Interviewer: The binder covers a stretch of strands and adjoining loops on an unannotated Nocardioides protein, possibly one domain of it.

The target is MAGRELGRADDGSWLICLVDIGDDGPLPSRSGVRRLLTVVDGPVLGIDVAGATHVLEPHRPFGVPADAVVVASVPEGPVRVLDVVVDDPVEPFVTVLELGRSSVLPLAGDQVAHVIKGTESPDVVTGPGEVSGRCTVAVVTLQRP

The starting minibinder is MEEEIFILKPKKSKDGRYYVNFVYEIGDEIVKIYYYPDDPPEYLKIVHRIVNGKNVFRIFPIR

Backbone model:
Amino acid sequence: MAGRELGRADDGSWLICLVDIGDDGPLPSRSGVRRLLTVVDGPVLGIDVAGATHVLEPHRPFGVPADAVVVASVPEGPVRVLDVVVDDPVEPFVTVLELGRSSVLPLAGDQVAHVIKGTESPDVVTGPGEVSGRCTVAVVTLQRP
Amino acid sequence: MEEEIFILKPKKSKDGRYYVNFVYEIGDEIVKIYYYPDDPPEYLKIVHRIVNGKNVFRIFPIR
């Protein structure tokens, strides 16, 4: 299991990581924070949370409550997961887009984009900024009240 | 018109999960937006403009 940090808040209220999961086992636990897990590469991620089994399909975020123990499985091979970790009062959202060649996606200051597939040189754009051209991109929105 | 605004309320599928699918076609290009919230907002606001021949999309989850 290997990870890369894509961004973090100066006040510690959120952290975004990209995690490669190649083997079954528990995910690193984080006390007191919520997580929003999205498969961005690979087929599916199996997870056991609070005695329930879930199958996470690509590009469909799944929320994990604070203090939950998450046990991962990779029944169809390795996956890459966008792991959005938040503390109150931050509300996270993940939106996946397929942009056309003539498309531009401007990012607000509360957004971070991860280019999943495409020719963009940087694979992470922290708002304010933009993503443009033919790509598949996951946009994390980190709203505050 | 310079600005198009789309207000899309998440729908619930038969498996109980929320989704918004949005497809915008212009010329030979297709822009697709797939939004599958686990904890859905009230709606997804999409703002589209054409600026210097480019399709500019802004996306706002609204509570």
């Amino acid at each position: 299991m290997a990870g890369r940090e894509l961004g973090r808040a100066d006040d510690g209220s959120w952290l975004i990581c990209l995690v490669d999961i190649g083997d079954d086992g528990p995910l690193p636990s984080r006390s007191g924070v919520r997580r929003l897990l999205t498969v961005v590469d690979g087929p599916v991620l199996g997870i056991d949370v609070a005695g329930a089994t879930h199958v996470l399909e690509p590009h469909r975020p799944f929320g994990v409550p604070a203090d939950a123990v998450v046990v991962a499985s990779v029944p169809e091979g390795p996956v890459r997961v966008l792991d959005v970790v938040v503390d109150d009062p931050v509300e996270p959202f993940v939106t996946v887009l397929e942009l056309g060649r003539s498309s531009v996606l401007p990012l607000a200051g509360d957004q971070v984009a991860h280019v999943i597939k495409g020719t963009e040189s940087p694979d992470v754009v922290t708002g304010p900024g933009e993503v443009s051209g033919r790509c598949t991109v996951a946009v994390v929105t980190l709203q505050r009240p | 018109m310079e600005e198009e605004i789309f207000i899309l309320k998440p729908k619930k599928s038969k498996d109980g999960r929320y989704y918004v699918n949005f497809v915008y076609e212009i010329g030979d290009e297709i822009v697709k937006i797939y939004y599958y919230p686990d904890d859905p907002p009230e709606y997804l606001k999409i703002v589209h403009r054409i600026v210097n021949g480019k399709n500019v999309f802004r996306i706002f989850p609204i509570r």

How do they meet?

Designer: Two binder strands pair backbone to backbone with the target, one at V96 and E98, the other at S102 and V104. All structures and binding effects here are computed, not measured. Substituted positions are the binder's, and the residues they touch are the target's.

Interviewer: The first step is I to V at position 59, F to R at 60 and P to V at 61?

Designer: I59 rests on L97 and L105, F60 has no steady partner, and P61 lies against F93 and T141. Predicted binding is greatly improved, making this the current lead. Binder R60 forms a salt bridge with D110, plausibly outweighing the packing both valines give up.

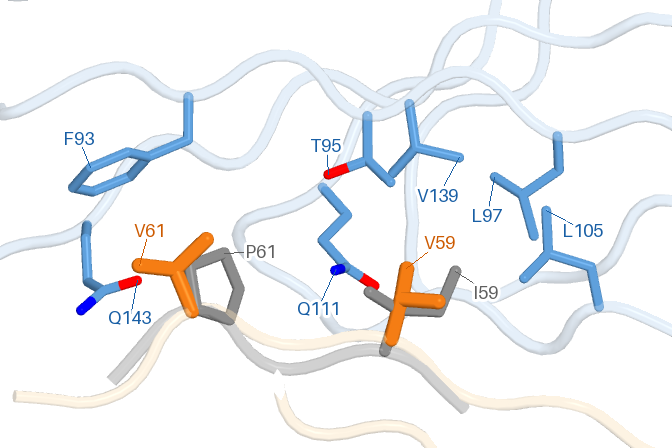
I to V at 59 and P to V at 61 near target F93, L97 and L105, with old side chains gray, new ones orange and target residues blue. In every panel, a dashed line is a polar contact in that particular model; the text counts only contacts that most of the models share.

Interviewer: What about E to R at position 42 and F to N at 57?

Designer: E42 touches F93 near the like-charged E91, and F57 pairs with V104's backbone. The variant ranks far lower, with no reliable placement on the target. Asparagine may support the strand poorly, but neither substitution is isolated.

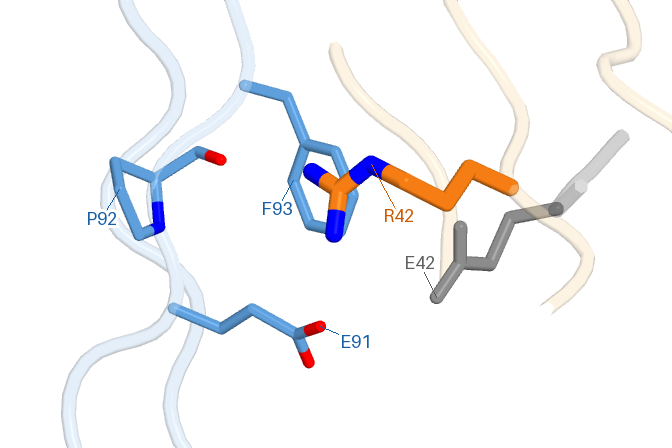
E to R at 42, overlaid on the earlier pose, near target E91 and F93.

Interviewer: Next, I to T at position 33, Y to E at 36, N to S at 55 and F to W at 57.

Designer: I33 touches L97, Y36 lies against target H59, R60 and P61, and N55 and F57 pair with the target backbone. This comes out far behind in the prediction. The pairing survives and E36 gains a salt bridge to target R60, perhaps too little to replace tyrosine's broad contact.

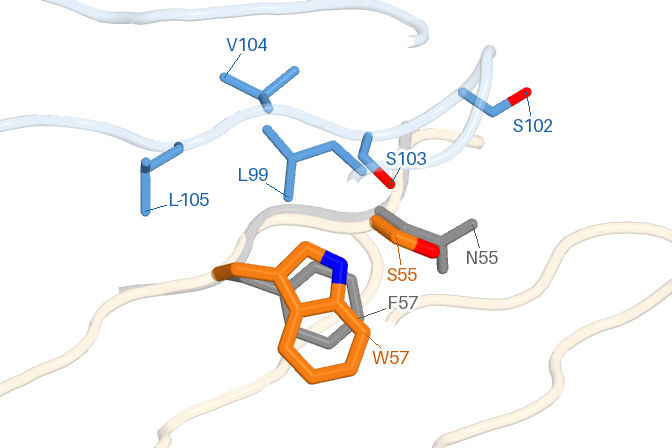
F to W at 57 and N to S at 55 beside target S102 and V104.

Interviewer: And L to V at position 8, R to Y at 60 and V to P at 61?

Designer: L8 has no lasting contact, binder R60 bridges to D110, and V61 touches F93. Predicted binding is sharply reduced. Y60 hydrogen-bonds to D110 and packs widely, which suggests extra contact cannot replace the charge pair.

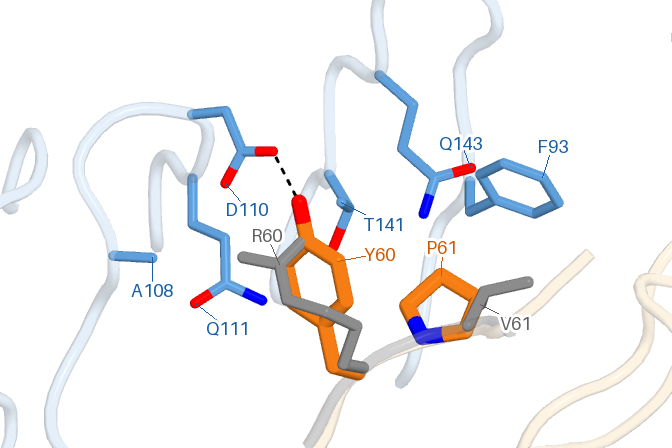
R to Y at 60 and V to P at 61 near target F93, D110 and T141.

Interviewer: What of R to E at position 17, with V to P at 61?

Designer: R17 bridges to target E57 but sits near the positive target R60, while V61 touches F93. The pair ranks higher and becomes the current lead. E17 turns likely repulsion into a salt bridge with target R60, and proline regains T141. Either could help.

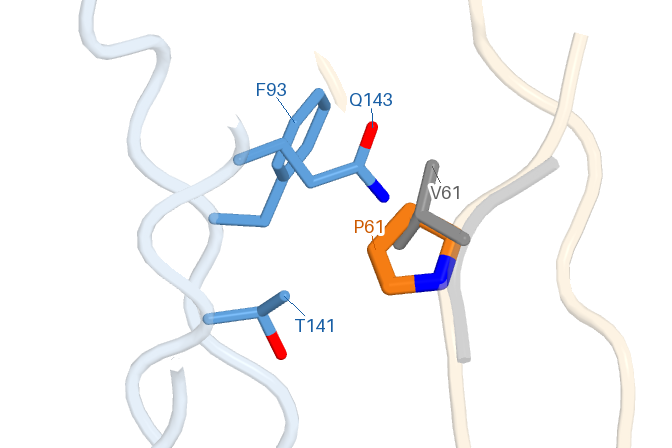
V to P at 61 against target F93, T141 and Q143.

Interviewer: Now E to G at position 29, Y to L at 34, N to K at 55 and V to D at 59.

Designer: E29 bridges to R101 and hydrogen-bonds to S102. Y34 and N55 pair with target strands, and V59 touches T95 and L97. The design ranks much lower and finds no convincing pose. Removing the loop bonds or putting charge beside L97 could each be costly.

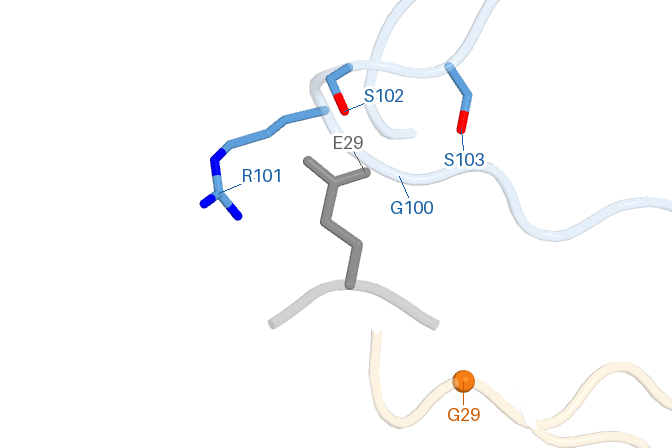
E to G at 29, overlaid on the earlier pose, beside target G100 to S103.

Interviewer: How about V to P at position 59 and R to F at 60?

Designer: V59's backbone bonds to Q111, and binder R60 pairs with D110. Predicted binding is heavily reduced. Both links vanish, as does binder P61's bond to Q143. Proline lacks an amide hydrogen and phenylalanine lacks charge, which may explain it.

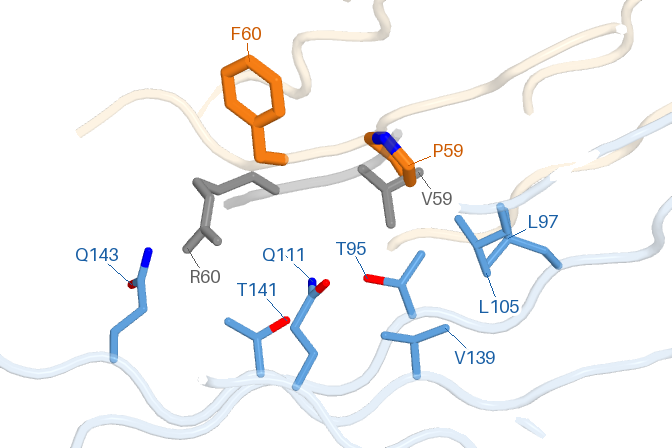
V to P at 59 and R to F at 60 near target L105, Q111 and Q143.

Interviewer: Then I to V at position 30 and R to W at 58?

Designer: I30 grazes E98 and G100, and R58 rests on P106. Predicted binding is essentially unchanged, so the current lead stays. Tryptophan also rests on P106, suggesting that contact needs no charge.

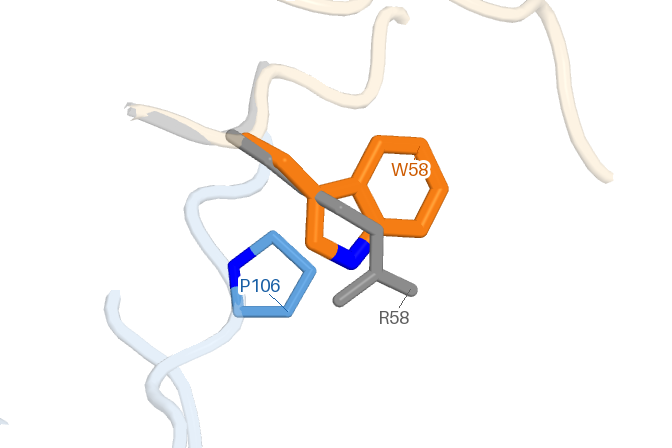
R to W at 58 beside target P106.

Interviewer: Take E to Q at position 29, Y to H at 36 and R to V at 58.

Designer: E29 bridges to R101, Y36 spans target H59 to P61, and R58 touches P106. These come out well behind in the prediction. Q29 keeps hydrogen bonds but loses the bridge, and H36 packs only on target R60. Lost charge and a smaller ring may both matter.

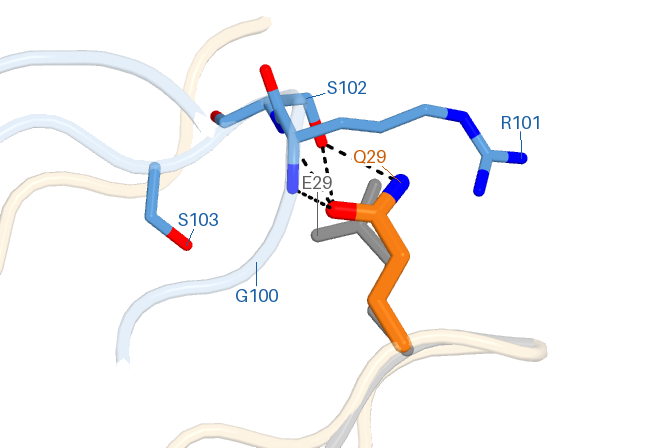
E to Q at 29 beside target R101 and S102.

Interviewer: What happens with Y to S at position 24 and Y to L at 43?

Designer: Neither tyrosine steadily touches the target, yet the variant ranks far lower. The replacements make no steady contact either, but binder Y34 loses its hold on V96 and E98. The tyrosines may support the binder's own sheet.

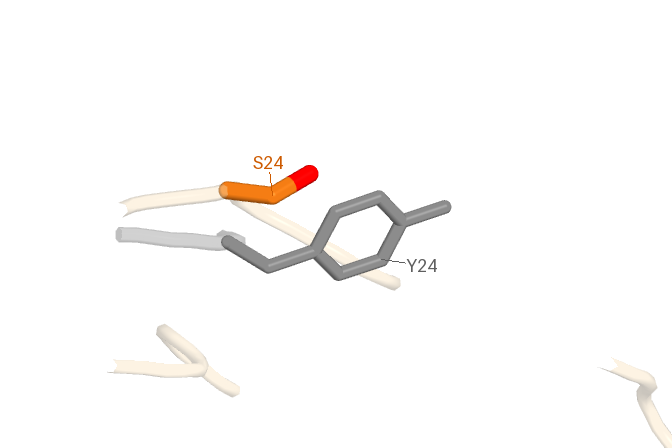
Y to S at 24, with no target residue close enough to draw.

Interviewer: And E to R at position 29 with P to Q at 61?

Designer: E29 grips the loop around R101, and binder P61 touches F93, T141 and Q143. Predicted binding is strongly reduced. R29 disengages, plausibly repelled by R101, while Q61 bonds to T95 but loses T141 and Q143.

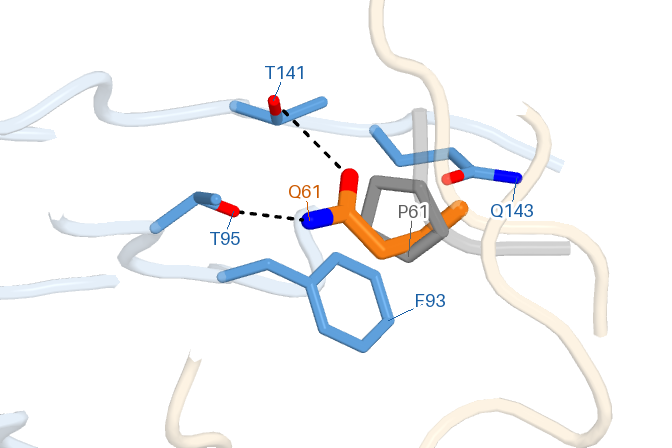
P to Q at 61 among target F93, T95, T141 and Q143.

Interviewer: Consider E to Q at position 17, E to S at 29, Y to E at 34 and K to V at 54.

Designer: E17 and E29 bridge to target arginines, Y34 pairs with V96, and K54 touches S102 and V104. The result ranks much lower. V54 still touches V104, but both bridges and the V96 pairing disappear, probably a cumulative cost.

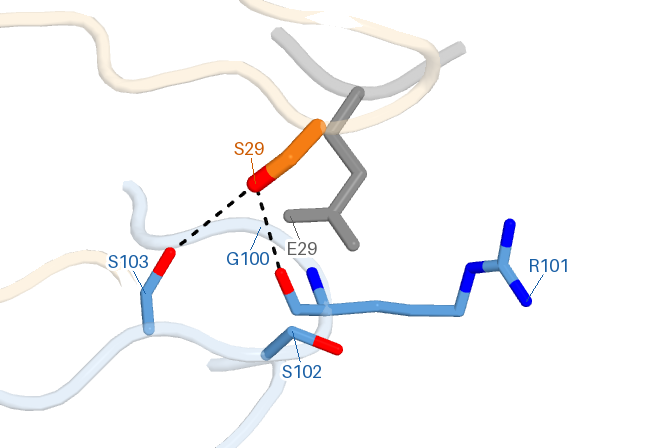
E to S at 29 beside target R101 and S103.

Interviewer: What about E to Q at position 29, I to H at 30, Y to A at 34 and E to L at 42?

Designer: E29 bridges to R101, I30 and Y34 meet E98, and E42 touches F93. This falls far behind in the prediction. H30 gains a backbone bond to G100, A34 keeps only its V96 pairing, and L42 stays on F93. Losing the acid at 29 is again a suspect.

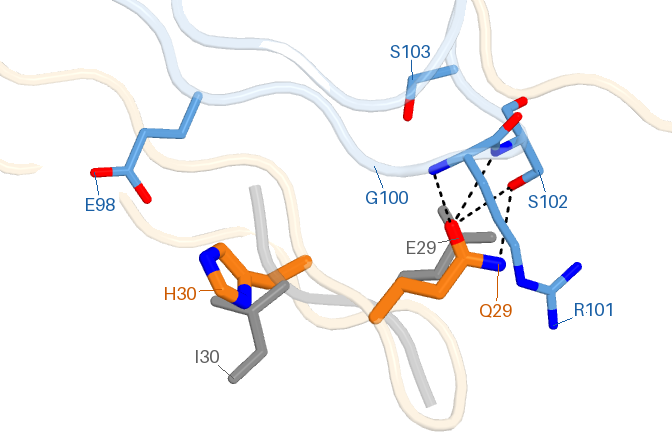
E to Q at 29 and I to H at 30 near target E98, G100 and R101.

Interviewer: Next, E to D at position 29, Y to S at 34, Y to F at 35 and E to V at 42.

Designer: E29 holds the R101 loop, Y34 touches V96 and E98, Y35 skims F93 to T95, and E42 neighbors E91. Predicted binding is improved, and this becomes the current lead. D29 bonds to the backbone of R101 and S102 without a salt bridge, and S34 keeps the V96 pairing. F35 settles on F93 and T95, while V42 touches F93 without bringing charge near E91. That less polar patch may help, though no substitution is isolated.

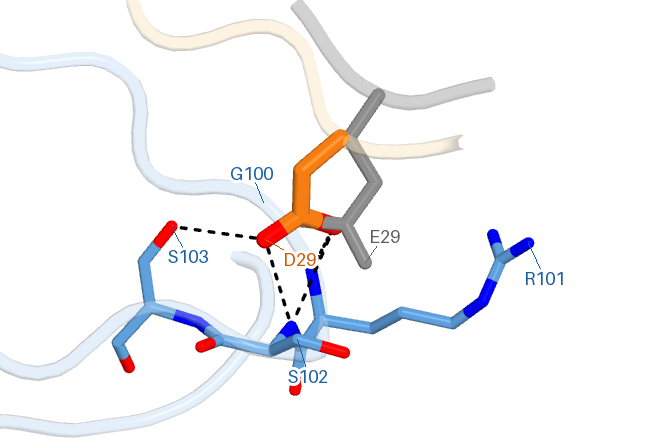
E to D at 29 beside target G100, R101 and S102.

Interviewer: And D to V at position 29, S to G at 34 and R to H at 60?

Designer: D29 bonds to the loop backbone, S34 pairs with V96, and binder R60 bridges to D110. The variant ranks far lower. G34 still pairs, but V29 and H60 merely brush the target, so two lost polar anchors are the likely cause.

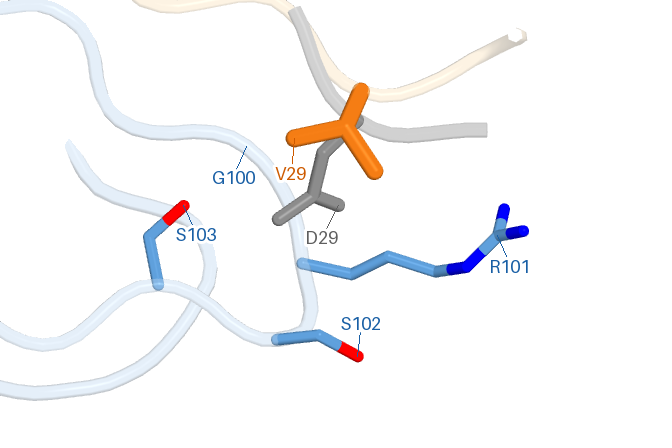
D to V at 29 beside target G100 to S103.

Interviewer: How about D to E at position 29, S to V at 34, Y to H at 36 and V to A at 59?

Designer: D29 bonds to R101 and S102, S34 pairs with V96, Y36 touches target R60, and V59 touches T95. This comes out far behind in the prediction. E29 loses the R101 backbone bond and A59 loses T95, while the other two keep their contacts. These modest changes do not clearly explain so large a drop.

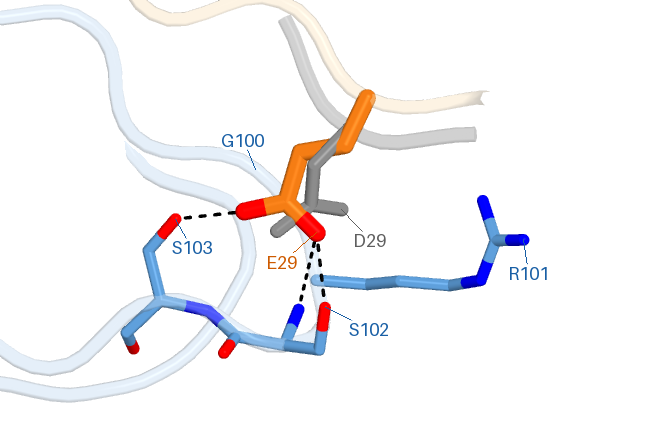
D to E at 29 beside target G100, R101 and S102.

Interviewer: Which design is best overall?

Designer: The one from step fourteen, which ranks far higher than the start and has a confidently predicted interface. It carries E17, D29, S34, F35, V42, V59 and R60.

Its sequence is MEEEIFILKPKKSKDGEYYVNFVYEIGDDIVKISFYPDDPPVYLKIVHRIVNGKNVFRVRPIR

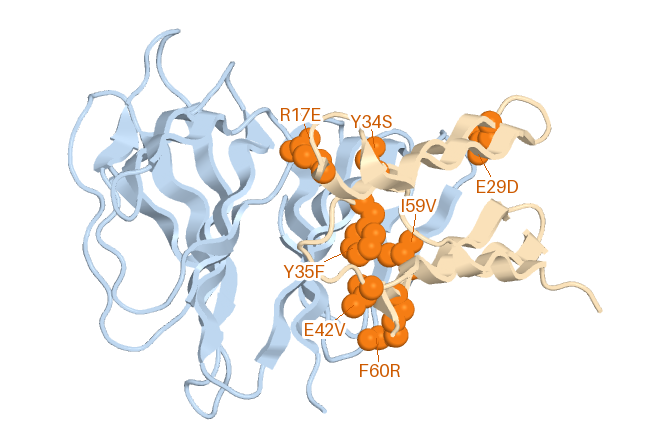
The final complex, with the target pale blue, the binder pale orange and side chains that differ from the start as orange spheres.

Interviewer: So what does this target want?

Designer: The predictions favor two binder strands, paired through positions 32 and 34 on one and 55 and 57 on the other. Around them, they favor arginine at 60 for target D110, glutamate at 17 for target R60, and an acid at 29 for the R101 loop. Nonpolar F35, V42 and P61 suit target F93, with valine at 59 against T95 and tyrosine at 36 against target R60.

They disfavor neutral or positive residues at 29, replacing arginine at 60, proline or aspartate at 59, and stripping both tyrosines at 24 and 43. Every step combines substitutions, so each preference remains an inference.